# Fitting a minibinder to a NIPSNAP domain

The binder covers a mostly helical surface on a NIPSNAP domain-containing protein from Burkholderiales. Alanines and leucines give this patch a nonpolar character, with acidic residues, arginines, an asparagine and a proline alongside. An 84-residue minibinder meets it with strands and loops.

Target sequence: MIYELKKYISHPGKSDALRERFMKVTLPIFKRLGMQVLVVVQFHDKASTLSYVLAFRDEDERTASWLAFGNDPEWQKAKSESETNGPLLAEQTSERIDWLLTQNT

Starting binder: MKVKARLKKINDNIVLITIKHNGKTLKLGLQVDFKKEGKKVKVKAQAKNVKLIIDLSDITLEKDGDEWDFTFEPNKEILKLLKQ

This is the structural model for those sequences.
Amino acid sequence: MIYELKKYISHPGKSDALRERFMKVTLPIFKRLGMQVLVVVQFHDKASTLSYVLAFRDEDERTASWLAFGNDPEWQKAKSESETNGPLLAEQTSERIDWLLTQNT
Amino acid sequence: MKVKARLKKINDNIVLITIKHNGKTLKLGLQVDFKKEGKKVKVKAQAKNVKLIIDLSDITLEKDGDEWDFTFEPNKEILKLLKQ
Repeated sequence: MIYELKKYISHPGKSDALRERFMKVTLPIFKRLGMQVLVVVQFHDKASTLSYVLAFRDEDERTASWLAFGNDPEWQKAKSESETNGPLLAEQTSERIDWLLTQNT
Repeated sequence: MKVKARLKKINDNIVLITIKHNGKTLKLGLQVDFKKEGKKVKVKAQAKNVKLIIDLSDITLEKDGDEWDFTFEPNKEILKLLKQ
């Protein structure tokens, strides 16, 4: 299993637009492509920061999934339409993480 | 011209195609539609600017097989990527 921690930092005043796009567009596309999201969070004291964790079975799934997402026409349209006044993201990071505690809930 | 490639089934929705040519490796992650016609699997995949249809008609697929080697004639878009 590969666990990836994604962190999105929005430009000032664009955190609501970022959350809206992620929840209403990005997540449904992830589901359609079979990409597994374990958790989505927004930092309590930094609303500009949205983070989420994905799980992939191996590096091939991770590579193929991100390539398929980046080429997805529905995503490209949503990004273009939501960014007519500039990009929503100021920064994004990706970290490979180890999932140290398995939840049985 | 034919190039060698490997198709790996990632899930019911995505494949990874790895193309190796002249020391260069090109990876394609594609949303796909799998159709079985008897013992054969036909893969139809589309990229943003490229429609790639891979016909595996001469391959008898085992139900447990997730990876296939094949050769194909690349179109102009794939040739451009292989020359980079």

All structures and binding effects here are model predictions, and experiments might show something different. Every substitution is in the binder, and each design is compared with the reference, the best design so far, beginning with the starting binder.

## K48V

Binder Lys48, in a loop, grazes target Asn71 and Gln76. Would swapping the reference for the K48V design improve binding? No, the prediction is a lateral change, and the reference stays. Valine rests against target Asn71 and Pro73, but the closer contact brings no evident benefit.

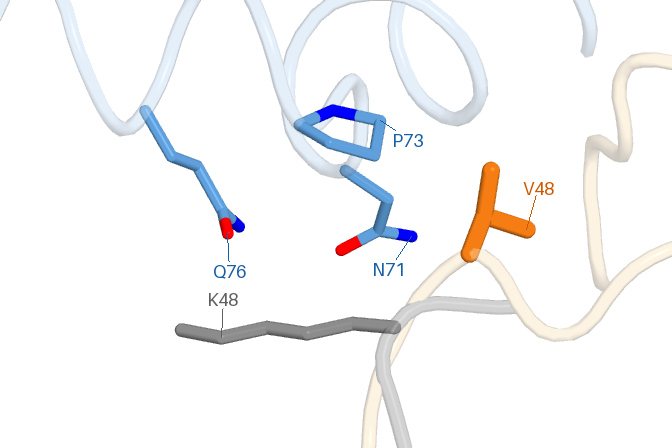
K48V with target Asn71, Pro73 and Gln76, showing the old side chain in gray, the new in orange and target residues in blue. Dashes in these pictures mark polar contacts in a single prediction; the description keeps to bonds found in a majority of the models.

## K44E

Binder Lys44, on strand 5, has no lasting contact with the target. Is K44E likely to hurt the interaction? No, predicted binding stays about the same, and the substitution is not kept. Glutamate makes no lasting contact either, which may be why reversing the charge matters little.

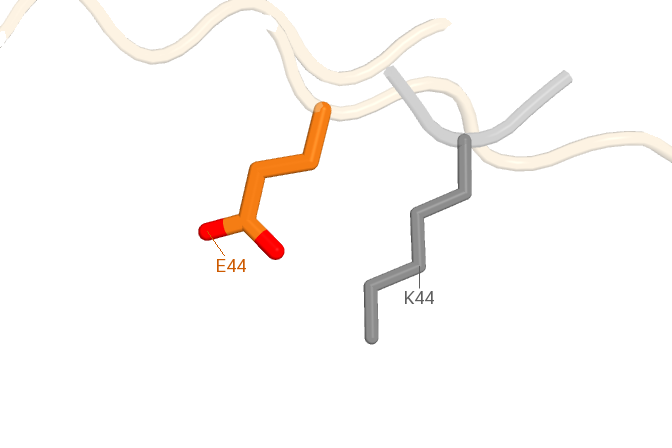
K44E, with the old binder laid onto the new pose and no target residue near enough to draw.

## I14L and K48V

Binder Ile14, on strand 2, lies against target Leu33, Ala64, Ser65 and Ala68, while Lys48 skims target Asn71 and Gln76. Would I14L with K48V be worth keeping? Yes, predicted binding improves, and this design becomes the reference.

Leu14 contacts target Ala64 and Ser65, and Val48 meets target Asn71, Pro73 and Gln76. Since K48V alone is neutral, I14L probably drives the gain, perhaps because leucine's shape better suits these small helix residues.

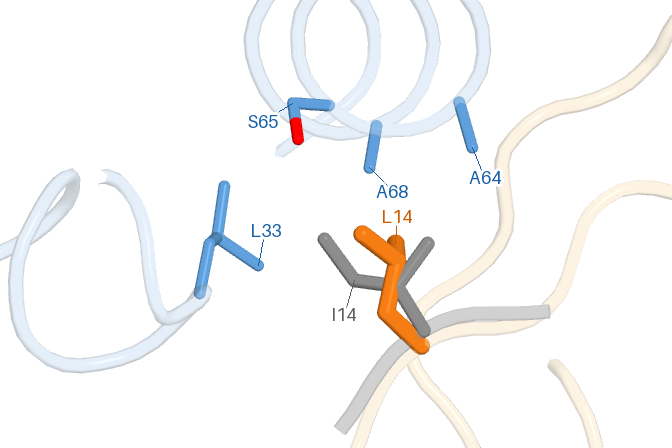
I14L with target Leu33, Ala64, Ser65 and Ala68.

## K8Q and N11I

On binder strand 1, Lys8 forms salt bridges with target Asp58 and Asp60, and Asn11 hydrogen-bonds to the backbone of target Leu33. How do K8Q and N11I affect binding strength? Predicted strength falls sharply, and the reference stays.

The binder can no longer be placed reliably. Glutamine lacks the positive charge and isoleucine's side chain cannot hydrogen-bond, so either loss could be responsible.

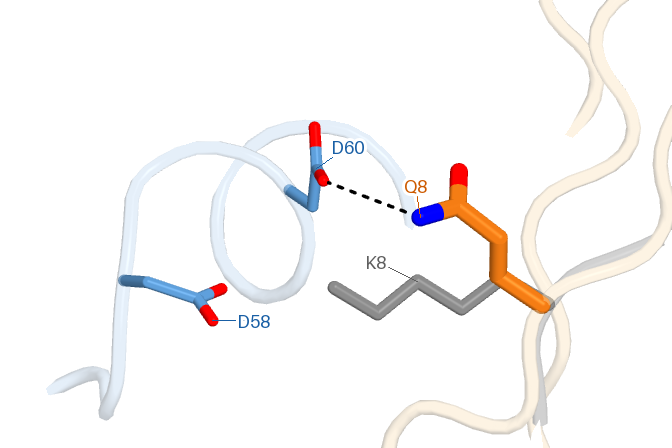
K8Q with target Asp58 and Asp60.

## N11V

This design changes only binder Asn11, the hydrogen-bond partner of target Leu33. Is N11V likely to strengthen binding? No, it is predicted to weaken it greatly, so asparagine stays. No dependable binding position emerges even with Lys8 intact, suggesting that the amide's bond to the target backbone helps anchor the binder.

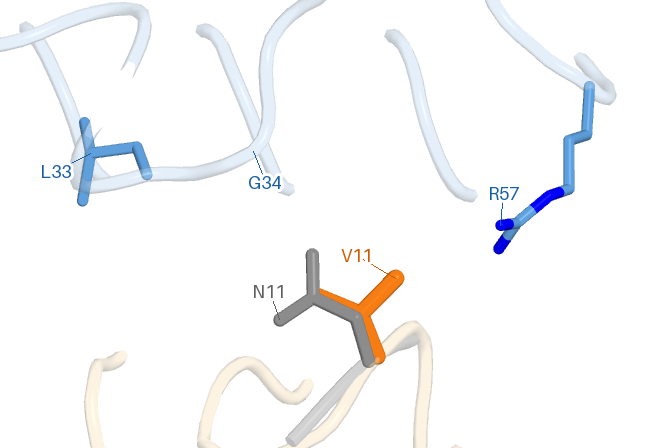
N11V with target Leu33, Gly34 and Arg57.

## N11Y and G29N

Binder Asn11 bonds to target Leu33, and Gly29, on strand 3, brushes target Ala64, Leu67 and Ala68. Would moving to N11Y with G29N improve on the reference? No, a large setback is predicted, and both are dropped.

The binder's placement becomes uncertain. Tyrosine may be too long to reproduce the hydrogen bond, or a side chain at position 29 may crowd the target helix.

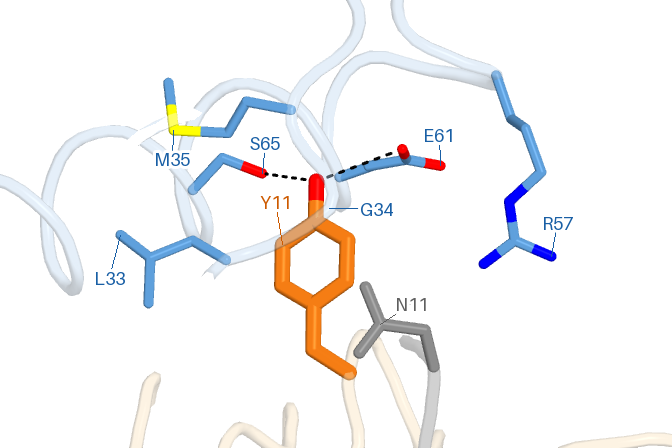
N11Y with target Leu33, Gly34, Met35, Arg57, Glu61 and Ser65.

## Q31A and D66A

Binder Gln31, on strand 3, hydrogen-bonds to target Arg32 and leans on target Leu33. Asp66, on binder strand 7, has no regular target partner. Are Q31A and D66A likely to hurt the interaction? No, they are predicted to help, and this design becomes the reference.

Ala31 only grazes target Leu33 and Ala68, while binder Asp64 gains a salt bridge with target Arg57. That pairing may explain the gain, though neither substitution can be credited separately.

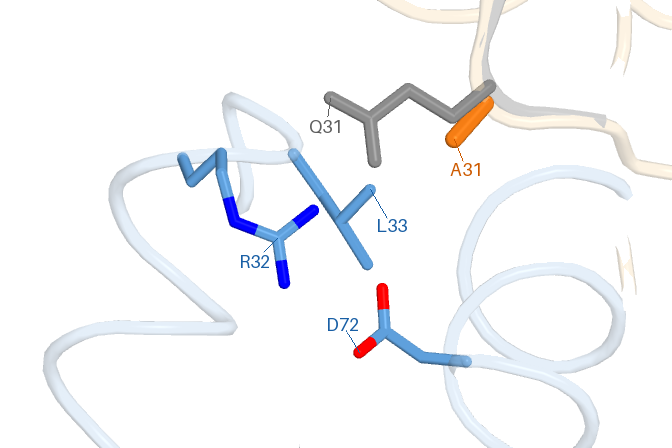
Q31A with target Arg32, Leu33 and Asp72.

## K8R and V48L

Binder Lys8 pairs with target Asp58 and Asp60. Binder Val48 contacts target Asn71 and Pro73, sharing a backbone hydrogen bond with the former. Would K8R with V48L be worth adopting? No, predicted binding declines steeply.

Arg8 keeps both salt bridges, and Leu48 keeps the backbone bond while trading target Pro73 for Gln76. These similar contacts do not explain so large a loss.

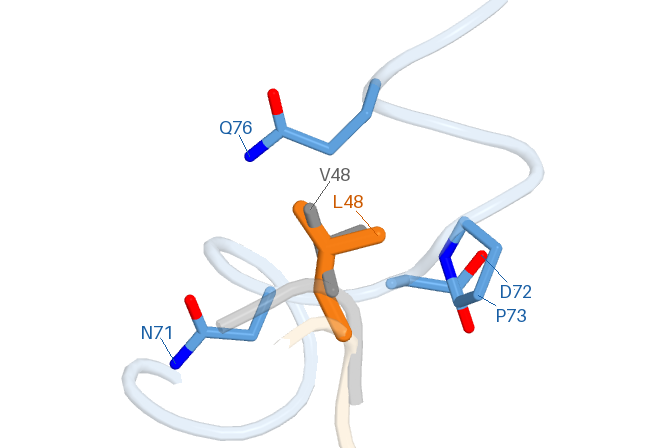
V48L with target Asn71, Asp72, Pro73 and Gln76.

## L28E

Binder Leu28, on strand 3, makes faint contact with target Leu67. Is L28E likely to strengthen binding? No, much weaker binding is predicted, and leucine stays. The complex has no trustworthy arrangement. With so little direct contact to lose, the charge may instead disturb the binder's own nonpolar packing.

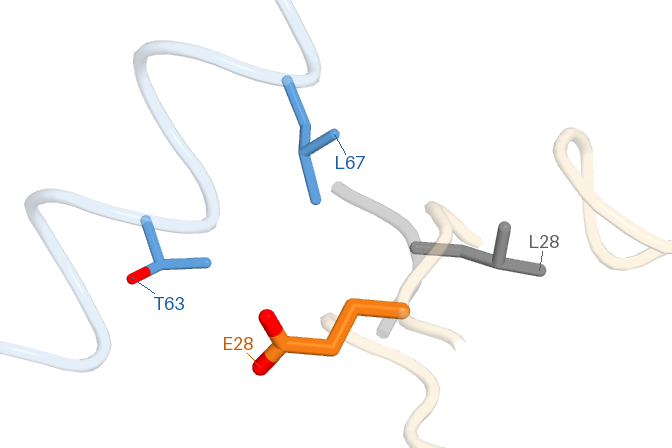
L28E with target Thr63 and Leu67.

## K44E and K83L

Neither Lys44, on binder strand 5, nor Lys83, in the binder's helix, consistently touches the target. Are K44E and K83L likely to strengthen binding? Yes, the prediction improves, and both enter the reference.

Neither new residue engages the target, so contacts offer no explanation. The earlier neutral result for K44E points toward K83L or the combination, although the reference has changed since then.

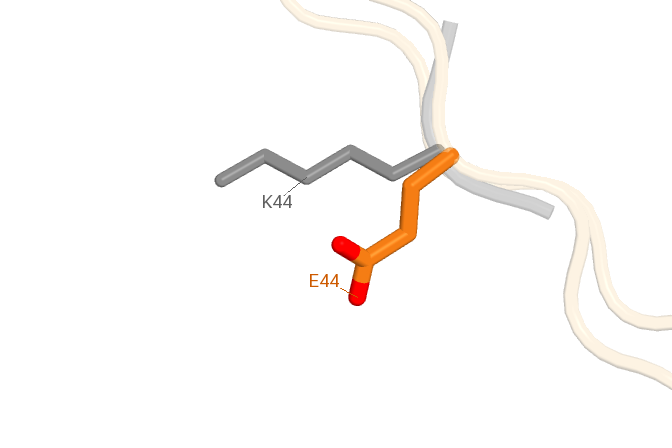
K44E, with no target residue close enough to draw.

## V48L

Binder Val48 now lies against target Asn71 and Gln76, retaining its backbone bond to Asn71. Would switching to V48L improve on the reference? Yes, an improvement is predicted, and leucine is carried forward.

Leu48 only brushes target Asn71, but its loop neighbors Gln46 and Ala47 settle against target Pro73 and Asn71, respectively. This shift may outweigh both the lost bond and the approach of binder Glu67 to the like-charged target Asp60. The result also casts suspicion on K8R in the earlier pair, albeit in a different background.

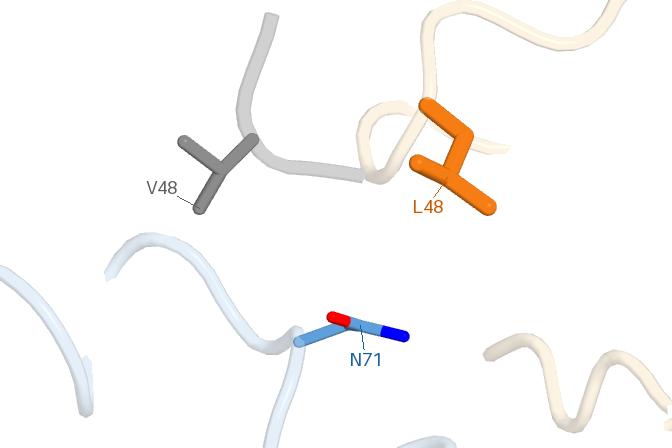
V48L with target Asn71, the old binder laid onto the new pose.

## K27F and Q46W

Binder Lys27, on strand 3, skims target Thr63 and Leu67, and loop residue Gln46 rests on target Pro73. Are K27F and Q46W likely to hurt the interaction? Yes, predicted binding suffers badly, and neither is kept. The binder's position is unresolved, possibly because one or both aromatic side chains are too bulky here.

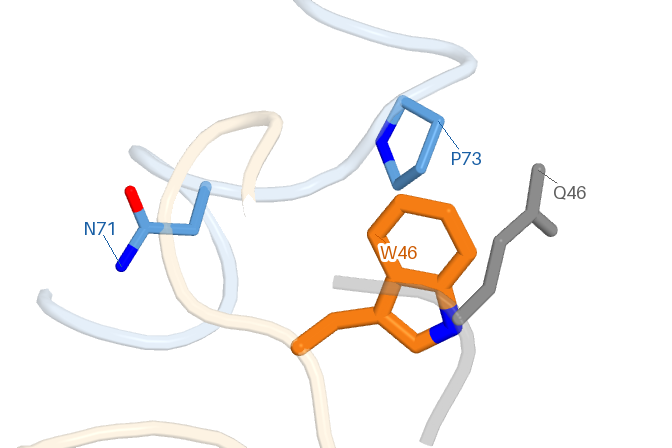
Q46W with target Asn71 and Pro73, the variant laid onto the earlier design's pose.

## G29I and A31V

On binder strand 3, Gly29 now shares a backbone hydrogen bond with target Ala68, and Ala31 lightly contacts target Leu33 and Ala68. Would G29I with A31V be worth keeping? No, predicted binding declines severely.

No reliable placement is found. A backbone bond requires the chains to approach closely, which either branched side chain might obstruct.

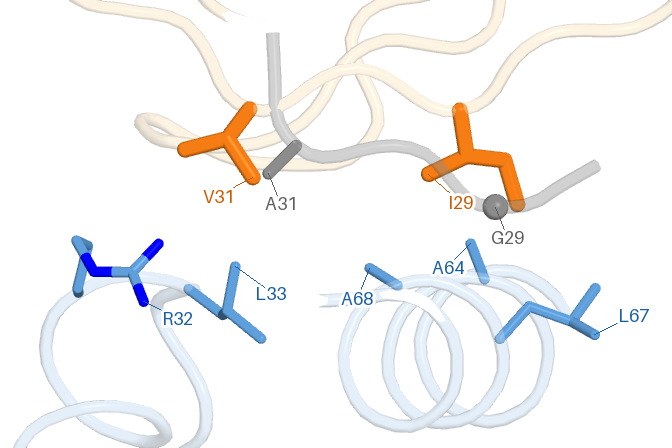
G29I and A31V with target Arg32, Leu33, Ala64, Leu67 and Ala68.

## V15L and A31W

Binder Val15, on strand 2, grazes target Ala64, as Ala31 does target Leu33 and Ala68. What do V15L and A31W do to binding strength? It decreases greatly in the prediction, so the reference stands.

Leu15 has no persistent target contact, while Trp31 presses against target Leu33. The binder loses Asn11's hydrogen bond, along with the packing of Ile10 against target Ala64 and of Asp64 against target Arg57. Tryptophan may wedge the surfaces apart, but V15L could contribute.

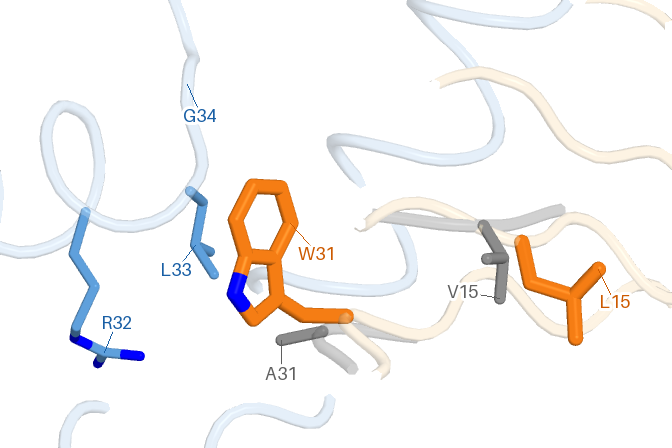
A31W and V15L with target Arg32, Leu33 and Gly34.

## N11E and L16I

Binder Asn11 bonds to the backbone of target Leu33, and Leu16, on strand 2, sits against target Asp60 and Ala64. Are N11E and L16I likely to strengthen binding? No, they are predicted to weaken it greatly and are discarded.

The binding geometry is uncertain. Glutamate cannot donate a hydrogen bond as asparagine does, and isoleucine branches closer to the backbone than leucine, so either could spoil the fit.

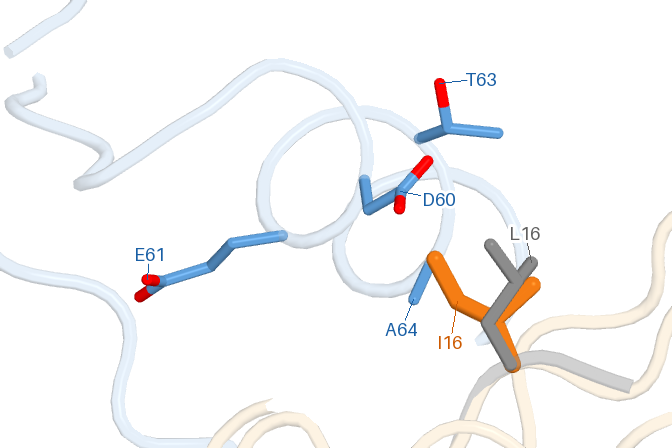
L16I with target Asp60, Glu61, Thr63 and Ala64, the variant laid onto the earlier design's pose.

## A47G

Binder Ala47, in a loop, nestles against target Asn71. What is the impact of A47G on binding strength? A large decrease is predicted, and alanine stays.

Glycine scarcely reaches target Asn71, and binder Gln46 loses its contact with target Pro73. Removing the methyl group probably costs packing and loosens the loop.

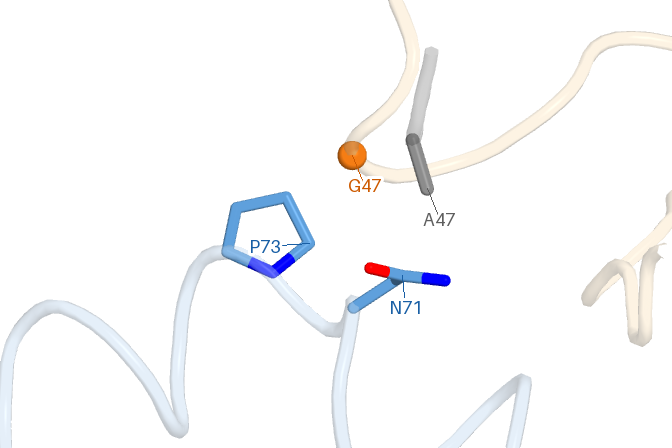
A47G with target Asn71 and Pro73.

## D64L

Binder Asp64, in a loop, lies against target Arg57 and forms a salt bridge with it. Is D64L likely to hurt the interaction? Yes, predicted binding is weaker, and aspartate stays. Leucine makes only glancing contact with the arginine, so the lost charge pairing is the likely cause.

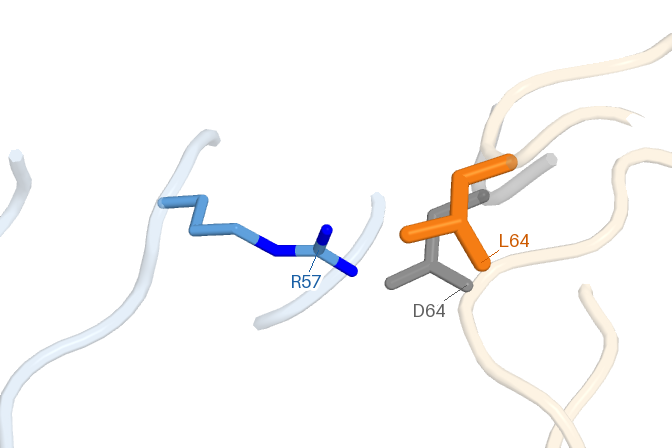
D64L with target Arg57.

## What this target wants from a binder

The best design carries I14L, Q31A, K44E, K48L (by way of valine), D66A and K83L, and its predicted binding is far better than the starting binder's.

Final binder: MKVKARLKKINDNLVLITIKHNGKTLKLGLAVDFKKEGKKVKVEAQALNVKLIIDLSDITLEKDGAEWDFTFEPNKEILKLLLQ

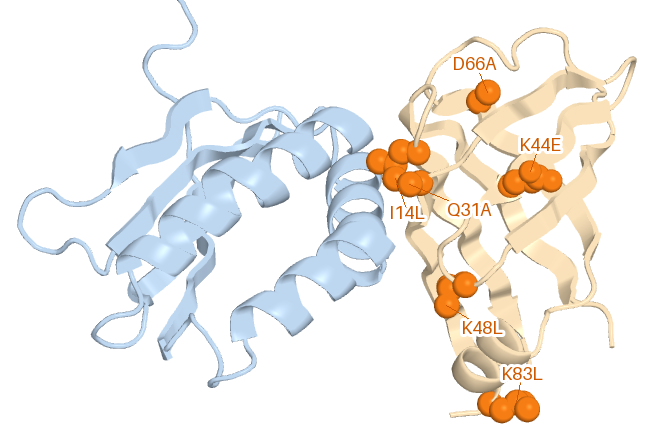
The final complex, with the target pale blue, the binder pale orange and side chains that differ from the start as orange spheres.

The predictions favor nonpolar packing supported by specific polar contacts. Binder Ile10, Leu14 and Leu16 cover the helix around target Ala64, with Ile10's backbone also bonding to target Arg57. Asparagine is favored at binder position 11, where it bonds to the backbone of target Leu33. Every design replacing it fares far worse, although only N11V isolates the position. Complementary charges appear useful too: binder Asp64 pairs with target Arg57, and binder Lys8, never changed alone, with target Asp60.

Small residues appear to suit binder positions 29 and 31, near target Ala68. Against target Asn71 and Pro73, the favored binder loop carries Gln46, Ala47 and Leu48.

In the binder, the predictions argue against glutamate at 28, glycine at 47 and leucine at 64. Added bulk at 27, 29, 31 or 46 and arginine at 8 also look risky, though that evidence comes only from paired substitutions.